User: The target is ferrous iron transport protein A from an unclassified Bacillota bacterium, possibly just one domain of it, and the binder is a 68-residue minibinder.

Target sequence: MDIWLSLDRLRAGQRGTVEKIGLTGPLGRRLTDLGLVEGTRVACRMTAPRGDPLAFELRGTVIALRASDARRILCRLEG

Starting binder: QPLRIRASFVDPEGRLYTLVAEAEEEEAKAVARDRRGRLRASVRLLRSRNEDGDPSYLFIFTFPRRRR

Modelled complex:
Amino acid sequence: MDIWLSLDRLRAGQRGTVEKIGLTGPLGRRLTDLGLVEGTRVACRMTAPRGDPLAFELRGTVIALRASDARRILCRLEG
Amino acid sequence: QPLRIRASFVDPEGRLYTLVAEAEEEEAKAVARDRRGRLRASVRLLRSRNEDGDPSYLFIFTFPRRRR
Repeated sequence: MDIWLSLDRLRAGQRGTVEKIGLTGPLGRRLTDLGLVEGTRVACRMTAPRGDPLAFELRGTVIALRASDARRILCRLEG
Repeated sequence: QPLRIRASFVDPEGRLYTLVAEAEEEEAKAVARDRRGRLRASVRLLRSRNEDGDPSYLFIFTFPRRRR
């Protein structure tokens, strides 16, 4: 049984595989250029205490997103 | 119009990182510091817009690699 959640629901130490990216505007294009595409494995490396923003490691880079943007990205949780 | 951002992050081990960034342009530089004020990462702030057209941003962290 697979568990799907938006990236804003990942907590520090959790990992996921990107399933769908609901960002198609300028921010979405920037994320694509940084390697955030469907199938990318991401790890939540650290978060603000209230969960916004969240920082993810992907492809050797660490990027942080606002929770409102991260919630538009669906991933499949990995153990 | 300048964008001022203060953010804090906690990793799985409970370490705190803080940064302050001010951007008048599309991109700005900042540093992330630990609880004792030591520099732990350099940061690029990139301004953008979200799907609703509202201002948004992302951070790109570069951690020192002198212990690789």

What is the site like?

Model: The target offers strand backbone for hydrogen bonding at Thr47, Val62 and Ala64, beside a nonpolar surface that includes Met46 and the helix residues Leu27, Leu31 and Leu34. Its Arg30, Arg45, Arg66 and Arg72 add positive charge. All structures and binding effects described here are computed predictions, not measurements.

User: What happens with p.Ser8Thr and p.Arg47Glu in the binder?

Model: Together they are predicted to diminish binding sharply. Binder Ser8, in the first strand, only grazes target Thr47, Ala48 and Pro49, and binder Arg47, in the fourth, hardly reaches target Arg30. The new design cannot be placed reliably on the target, so contacts neither explain the loss nor single out a replacement. The starting design stays.

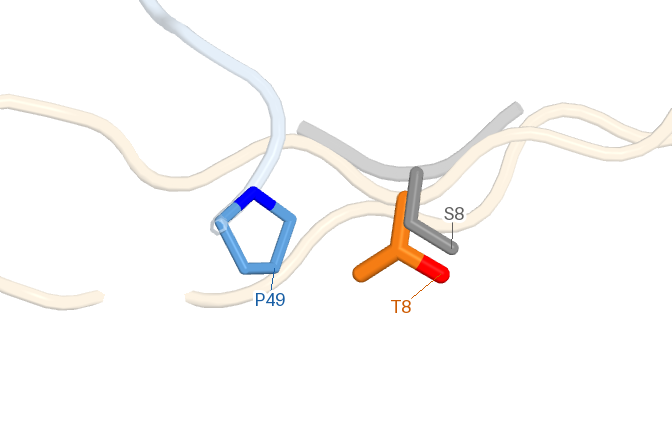
Binder p.Ser8Thr near target Pro49, with the old side chain in gray, the new one in orange and the target in blue. In every panel, a dashed line is a polar contact in that particular model; some don't hold up in repeat predictions, and the text doesn't count them.

User: What about p.Val10Thr?

Model: This replacement is predicted to boost binding, giving the best design so far. Valine and threonine at this first-strand position make the same backbone hydrogen bond with target Thr47, so the contacts show no cause. Threonine keeps the branched shape that suits strands and adds a hydroxyl, which may be more comfortable near water.

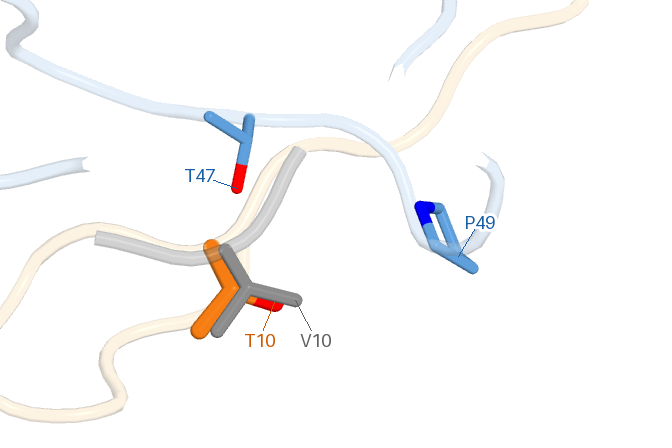
Binder p.Val10Thr beside target Thr47 and Pro49.

User: How does p.Phe59Leu fare on top of that?

Model: A boost in binding is predicted, and the leucine is carried forward. Both residues, in the binder's fifth strand, rest against target Ala64 and form a backbone hydrogen bond with it. The smaller leucine may fit that space more easily, though this is only an inference.

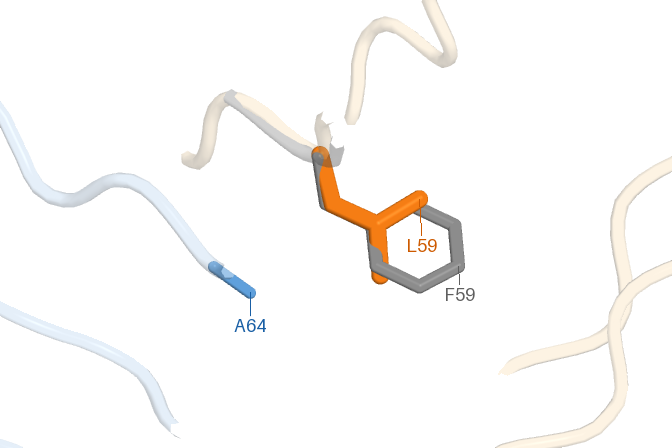
Binder p.Phe59Leu with target Ala64.

User: And p.Pro12Thr combined with p.Leu46Phe?

Model: The pair is predicted to boost binding, so both join the best design so far. Binder loop residue 12 still touches target Ala12, and residue 46, in the fourth strand, still lies against target Arg30. Binder Asp11 and Ile60 gain contact with target Met46 and Ile63 respectively, while binder Ser48 loses its hydrogen bond to the backbone of target Leu27. A more flexible loop or an aromatic ring beside arginine could help, but their effects cannot be separated.

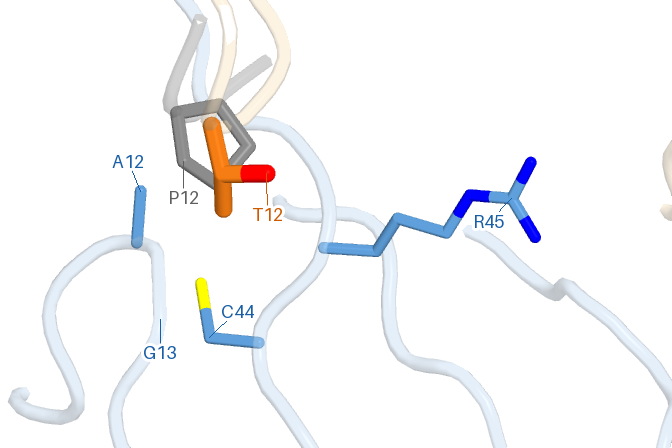
Binder p.Pro12Thr near target Ala12, Gly13, Cys44 and Arg45.

User: What does p.Leu58Met do?

Model: Predicted binding stays about the same, and leucine is retained. From the fifth strand, binder Leu58 nestles among target Leu27, Arg30, Leu31, Ile63 and Leu65. Methionine trades Ile63 for target Leu34 and keeps the rest, while binder Ala7 loses touch with target Pro53. This mostly hydrophobic patch seems to accept either nonpolar side chain.

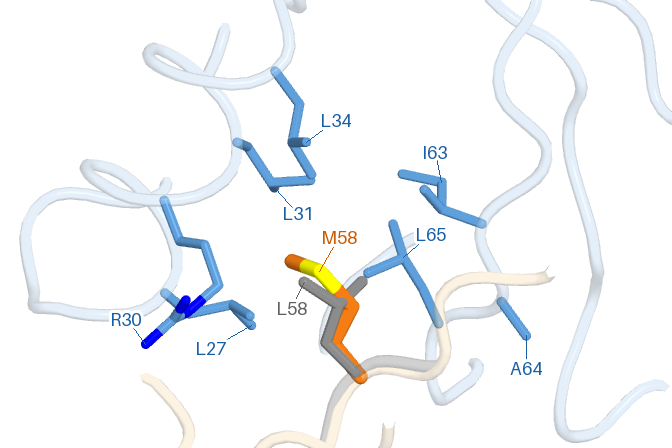
Binder p.Leu58Met among target Leu27, Arg30, Leu31, Leu34, Ile63, Ala64 and Leu65.

User: What comes of p.Glu51Tyr?

Model: It is predicted to leave binding essentially unchanged, so it is not adopted. Binder Glu51, in a loop, touches target Leu23 and Arg72 and hydrogen-bonds to Thr24 and to the backbone of Thr24 and Gly25. Tyrosine keeps only the Arg72 contact, and binder Asp52 loses its salt bridge to that arginine. These polar links may add little because water competes for them, or the ring may compensate for their loss.

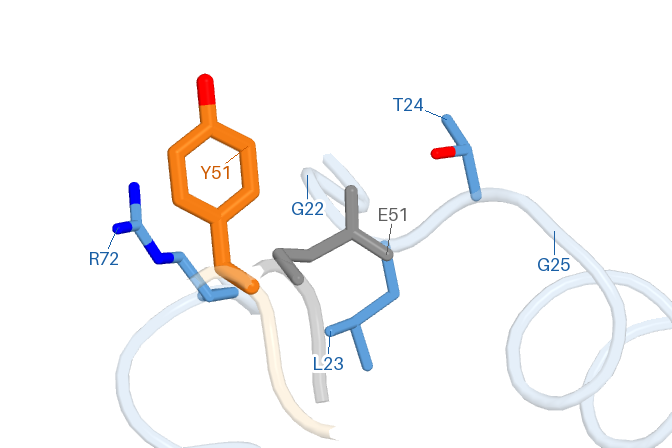
Binder p.Glu51Tyr beside target Gly22, Leu23, Thr24, Gly25 and Arg72.

User: How about a design with p.Phe61Asn and p.Phe63Leu?

Model: That design is predicted to diminish binding greatly and is set aside. Binder Phe61, in the fifth strand, and Phe63, in the following loop, both cover target Met46 and Val62. Asn61 keeps the backbone hydrogen bond with Val62 but loses the packing, while Leu63 meets target Arg45, Glu57 and Val62. Neither reaches Met46. Uncovering this nonpolar surface is a likely cause, although each replacement's share is unknown.

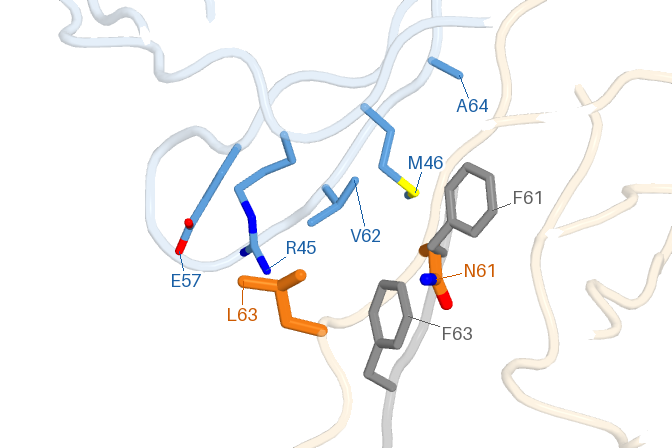
Binder p.Phe61Asn and p.Phe63Leu with target Arg45, Met46, Glu57, Val62 and Ala64.

User: What is the result of p.Asp11Glu with p.Glu51Lys?

Model: They are predicted to diminish binding by a wide margin, and neither is kept. In the first strand, binder Glu11 preserves the contact with target Met46 and adds a salt bridge to target Arg45. Binder Lys51 gives up the glutamate's hydrogen bonds and puts a positive charge close to target Arg72. Elsewhere, binder Phe61 gains target Ile63, and binder Phe63 loses Met46. Since tyrosine sheds the same hydrogen bonds without penalty, charge repulsion is a more plausible explanation, but the lysine is not tested alone.

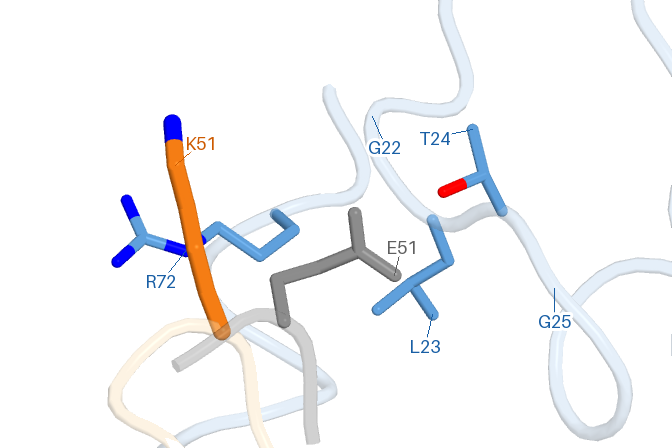
Binder p.Glu51Lys near target Gly22 through Gly25 and Arg72.

User: And p.Ala7Tyr with p.Glu51His?

Model: This combination is predicted to diminish binding, so the best design so far stands. Binder Tyr7, in the first strand, touches target Pro53 as alanine does, and binder His51 retains only target Arg72. Binder Ser48 regains its hydrogen bond to target Leu27, but binder Asp11 and Leu58 part from target Met46 and Leu27 respectively. The new rings may shift how the binder sits, and either could be responsible.

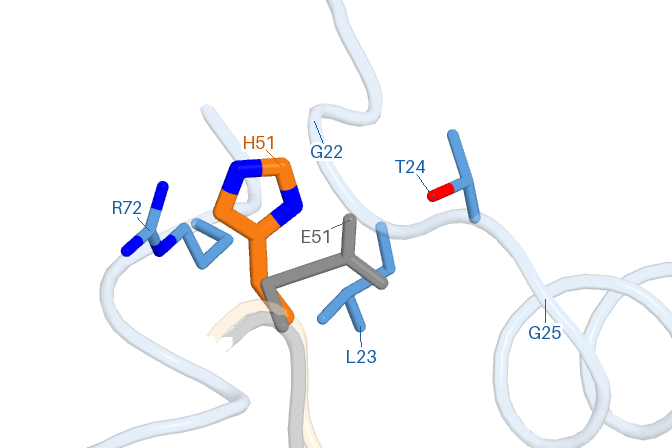
Binder p.Glu51His alongside target Gly22 through Gly25 and Arg72.

User: What follows from p.Thr10Ser and p.Leu58Arg?

Model: These replacements are predicted to diminish binding severely and are dropped. Beforehand, binder Thr10 pairs with the backbone of target Thr47, and binder Leu58 occupies the patch around target Leu27, Leu31 and Leu65. Afterward, no dependable bound arrangement emerges. Burying a charged arginine among nonpolar residues is probably costly, though serine, which favors strands less than threonine does, may contribute.

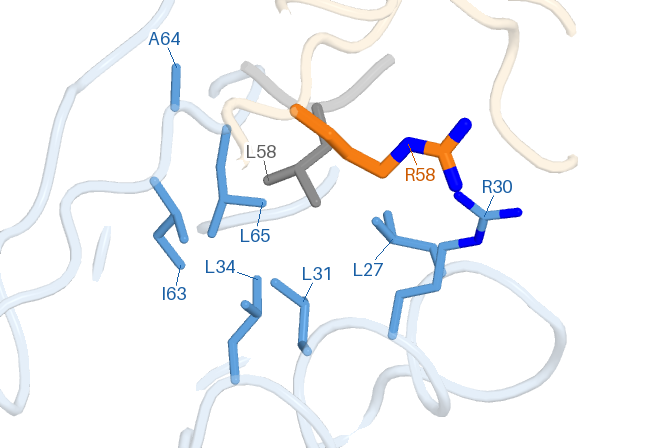
Binder p.Leu58Arg with target Leu27, Arg30, Leu31, Leu34, Ile63, Ala64 and Leu65.

User: How does p.Tyr57Phe compare?

Model: Little change in binding is predicted, and tyrosine stays. Binder Tyr57, in the fifth strand, leans on target Arg66. Phenylalanine does too and also reaches target Pro53, which binder Ala7 no longer touches. The hydroxyl appears dispensable here.

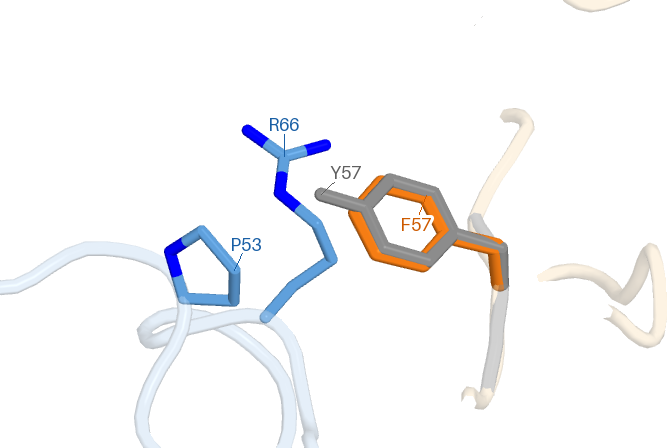
Binder p.Tyr57Phe near target Pro53 and Arg66.

User: What about p.Phe46Tyr?

Model: Binding is predicted to hold level, so phenylalanine remains. Either ring on the binder lies against target Arg30, and the added hydroxyl finds no new partner on the target.

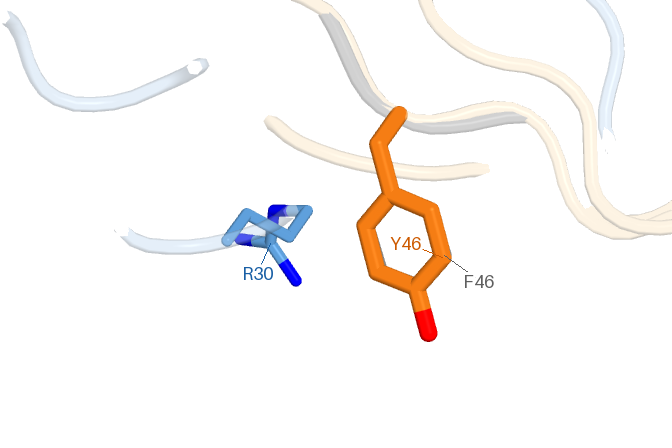
Binder p.Phe46Tyr beside target Arg30.

User: And p.Arg49Thr?

Model: It makes no appreciable difference to predicted binding and is not carried forward. Binder Arg49, in the fourth strand, just brushes target Leu27, and threonine is similarly peripheral to target Pro26 and Leu27. Such light contact may explain why losing both length and charge is tolerated.

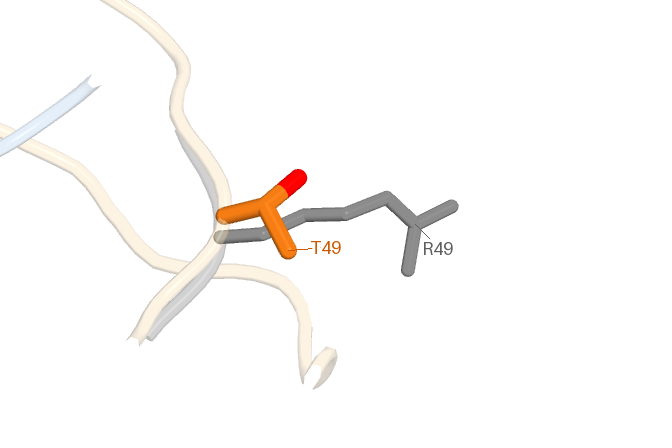
Close-up of binder p.Arg49Thr, with no target residue near enough to be drawn.

User: What does p.Thr12Ala do?

Model: The design is predicted to bind about as well as the best design so far, which keeps threonine. Alanine maintains the binder loop's contact with target Ala12, although binder Asp11 slips away from target Met46. Threonine's hydroxyl and branching therefore seem unnecessary at this position.

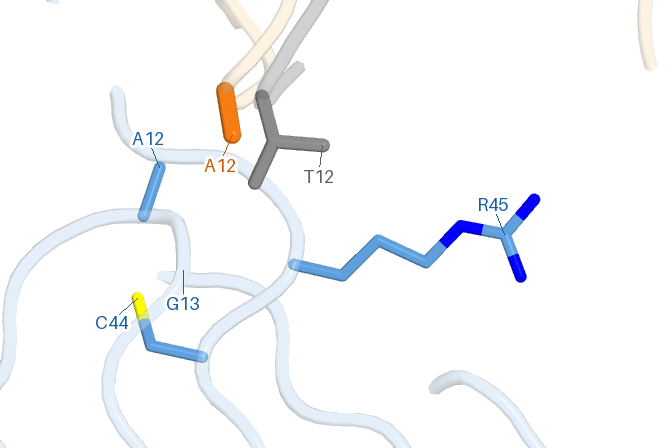
Binder p.Thr12Ala with target Ala12, Gly13, Cys44 and Arg45.

User: What happens with p.Ser8Arg and p.Leu59Phe?

Model: The two are predicted to diminish binding and are left out. Binder Arg8 settles against target Pro49, which serine only skims, and binder Phe59 keeps leucine's contacts with target Ala64. Binder Ser48 and Tyr57 gain hydrogen bonds to target Leu27 and Arg66 respectively, while binder Ala7 loses target Pro53. These contacts do not readily explain the decline. Restoring phenylalanine undoes a replacement that helps on its own, making it a reasonable suspect.

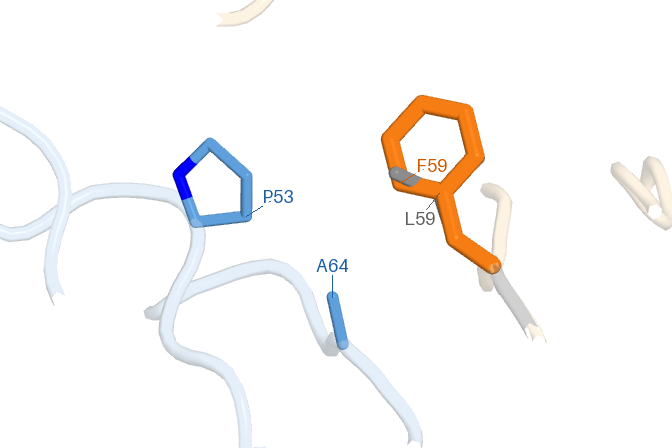
Binder p.Leu59Phe near target Pro53 and Ala64.

User: And p.Ser8Asp with p.Leu59Phe?

Model: This pairing is also predicted to diminish binding and is not kept. Like serine, binder Asp8 scarcely meets target Thr47, Ala48 and Pro49, and binder Phe59 still holds target Ala64. The same hydrogen bonds from binder Ser48 and Tyr57 appear, but binder Leu58 loses target Ile63 and Leu65. A decline with either charge at position 8 points toward the shared phenylalanine, without excluding a cost of losing serine.

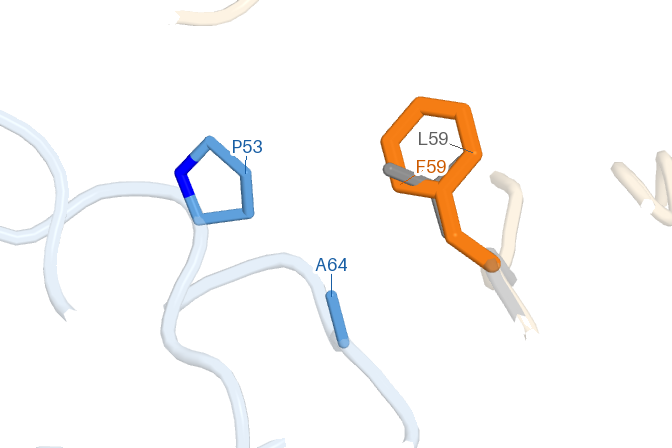
Binder p.Leu59Phe shown with target Pro53 and Ala64.

User: Which design is best overall?

Model: It is the one carrying p.Val10Thr, p.Pro12Thr, p.Leu46Phe and p.Phe59Leu. Together these are predicted to boost binding greatly over the start, and the interface is modelled with confidence.

Final binder: QPLRIRASFTDTEGRLYTLVAEAEEEEAKAVARDRRGRLRASVRLFRSRNEDGDPSYLLIFTFPRRRR

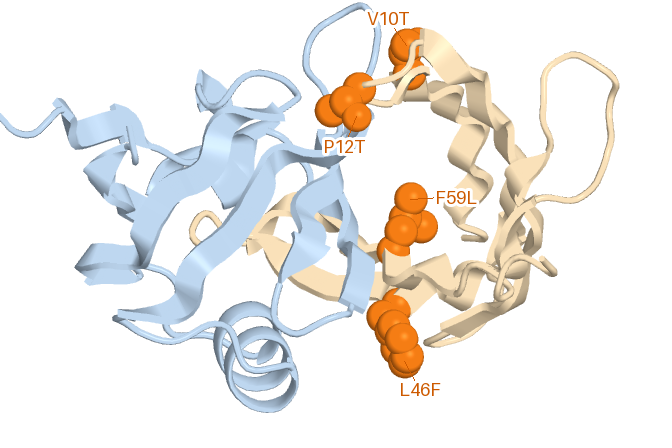
The whole final complex, with the target in pale blue, the binder in pale orange and side chains that differ from the start as orange spheres.

User: What does this target want from a binder?

Model: The predictions favor strand pairing backed by nonpolar packing. Binder residues 10, 59 and 61 form backbone hydrogen bonds with target Thr47, Ala64 and Val62 respectively, with threonine preferred over valine at 10 and leucine over phenylalanine at 59. Binder Phe9, Phe61 and Phe63 cover the surface around target Met46, while leucine or methionine at 58, along with Ile60, meets the target's leucine-rich helix. Either phenylalanine or tyrosine suits binder positions 46 and 57, against target Arg30 and Arg66. Binder positions 12 and 49 allow some variation, and 51 accepts glutamate or tyrosine.

The warnings are less certain because they come from paired replacements. On the binder, the predictions argue against a charged arginine at 58, a positive charge at 51 beside target Arg72, and removing the rings at 61 and 63 together. They also disfavor p.Ala7Tyr with p.Glu51His, and p.Ser8Thr with p.Arg47Glu, so even positions at the fringe of the interface call for care.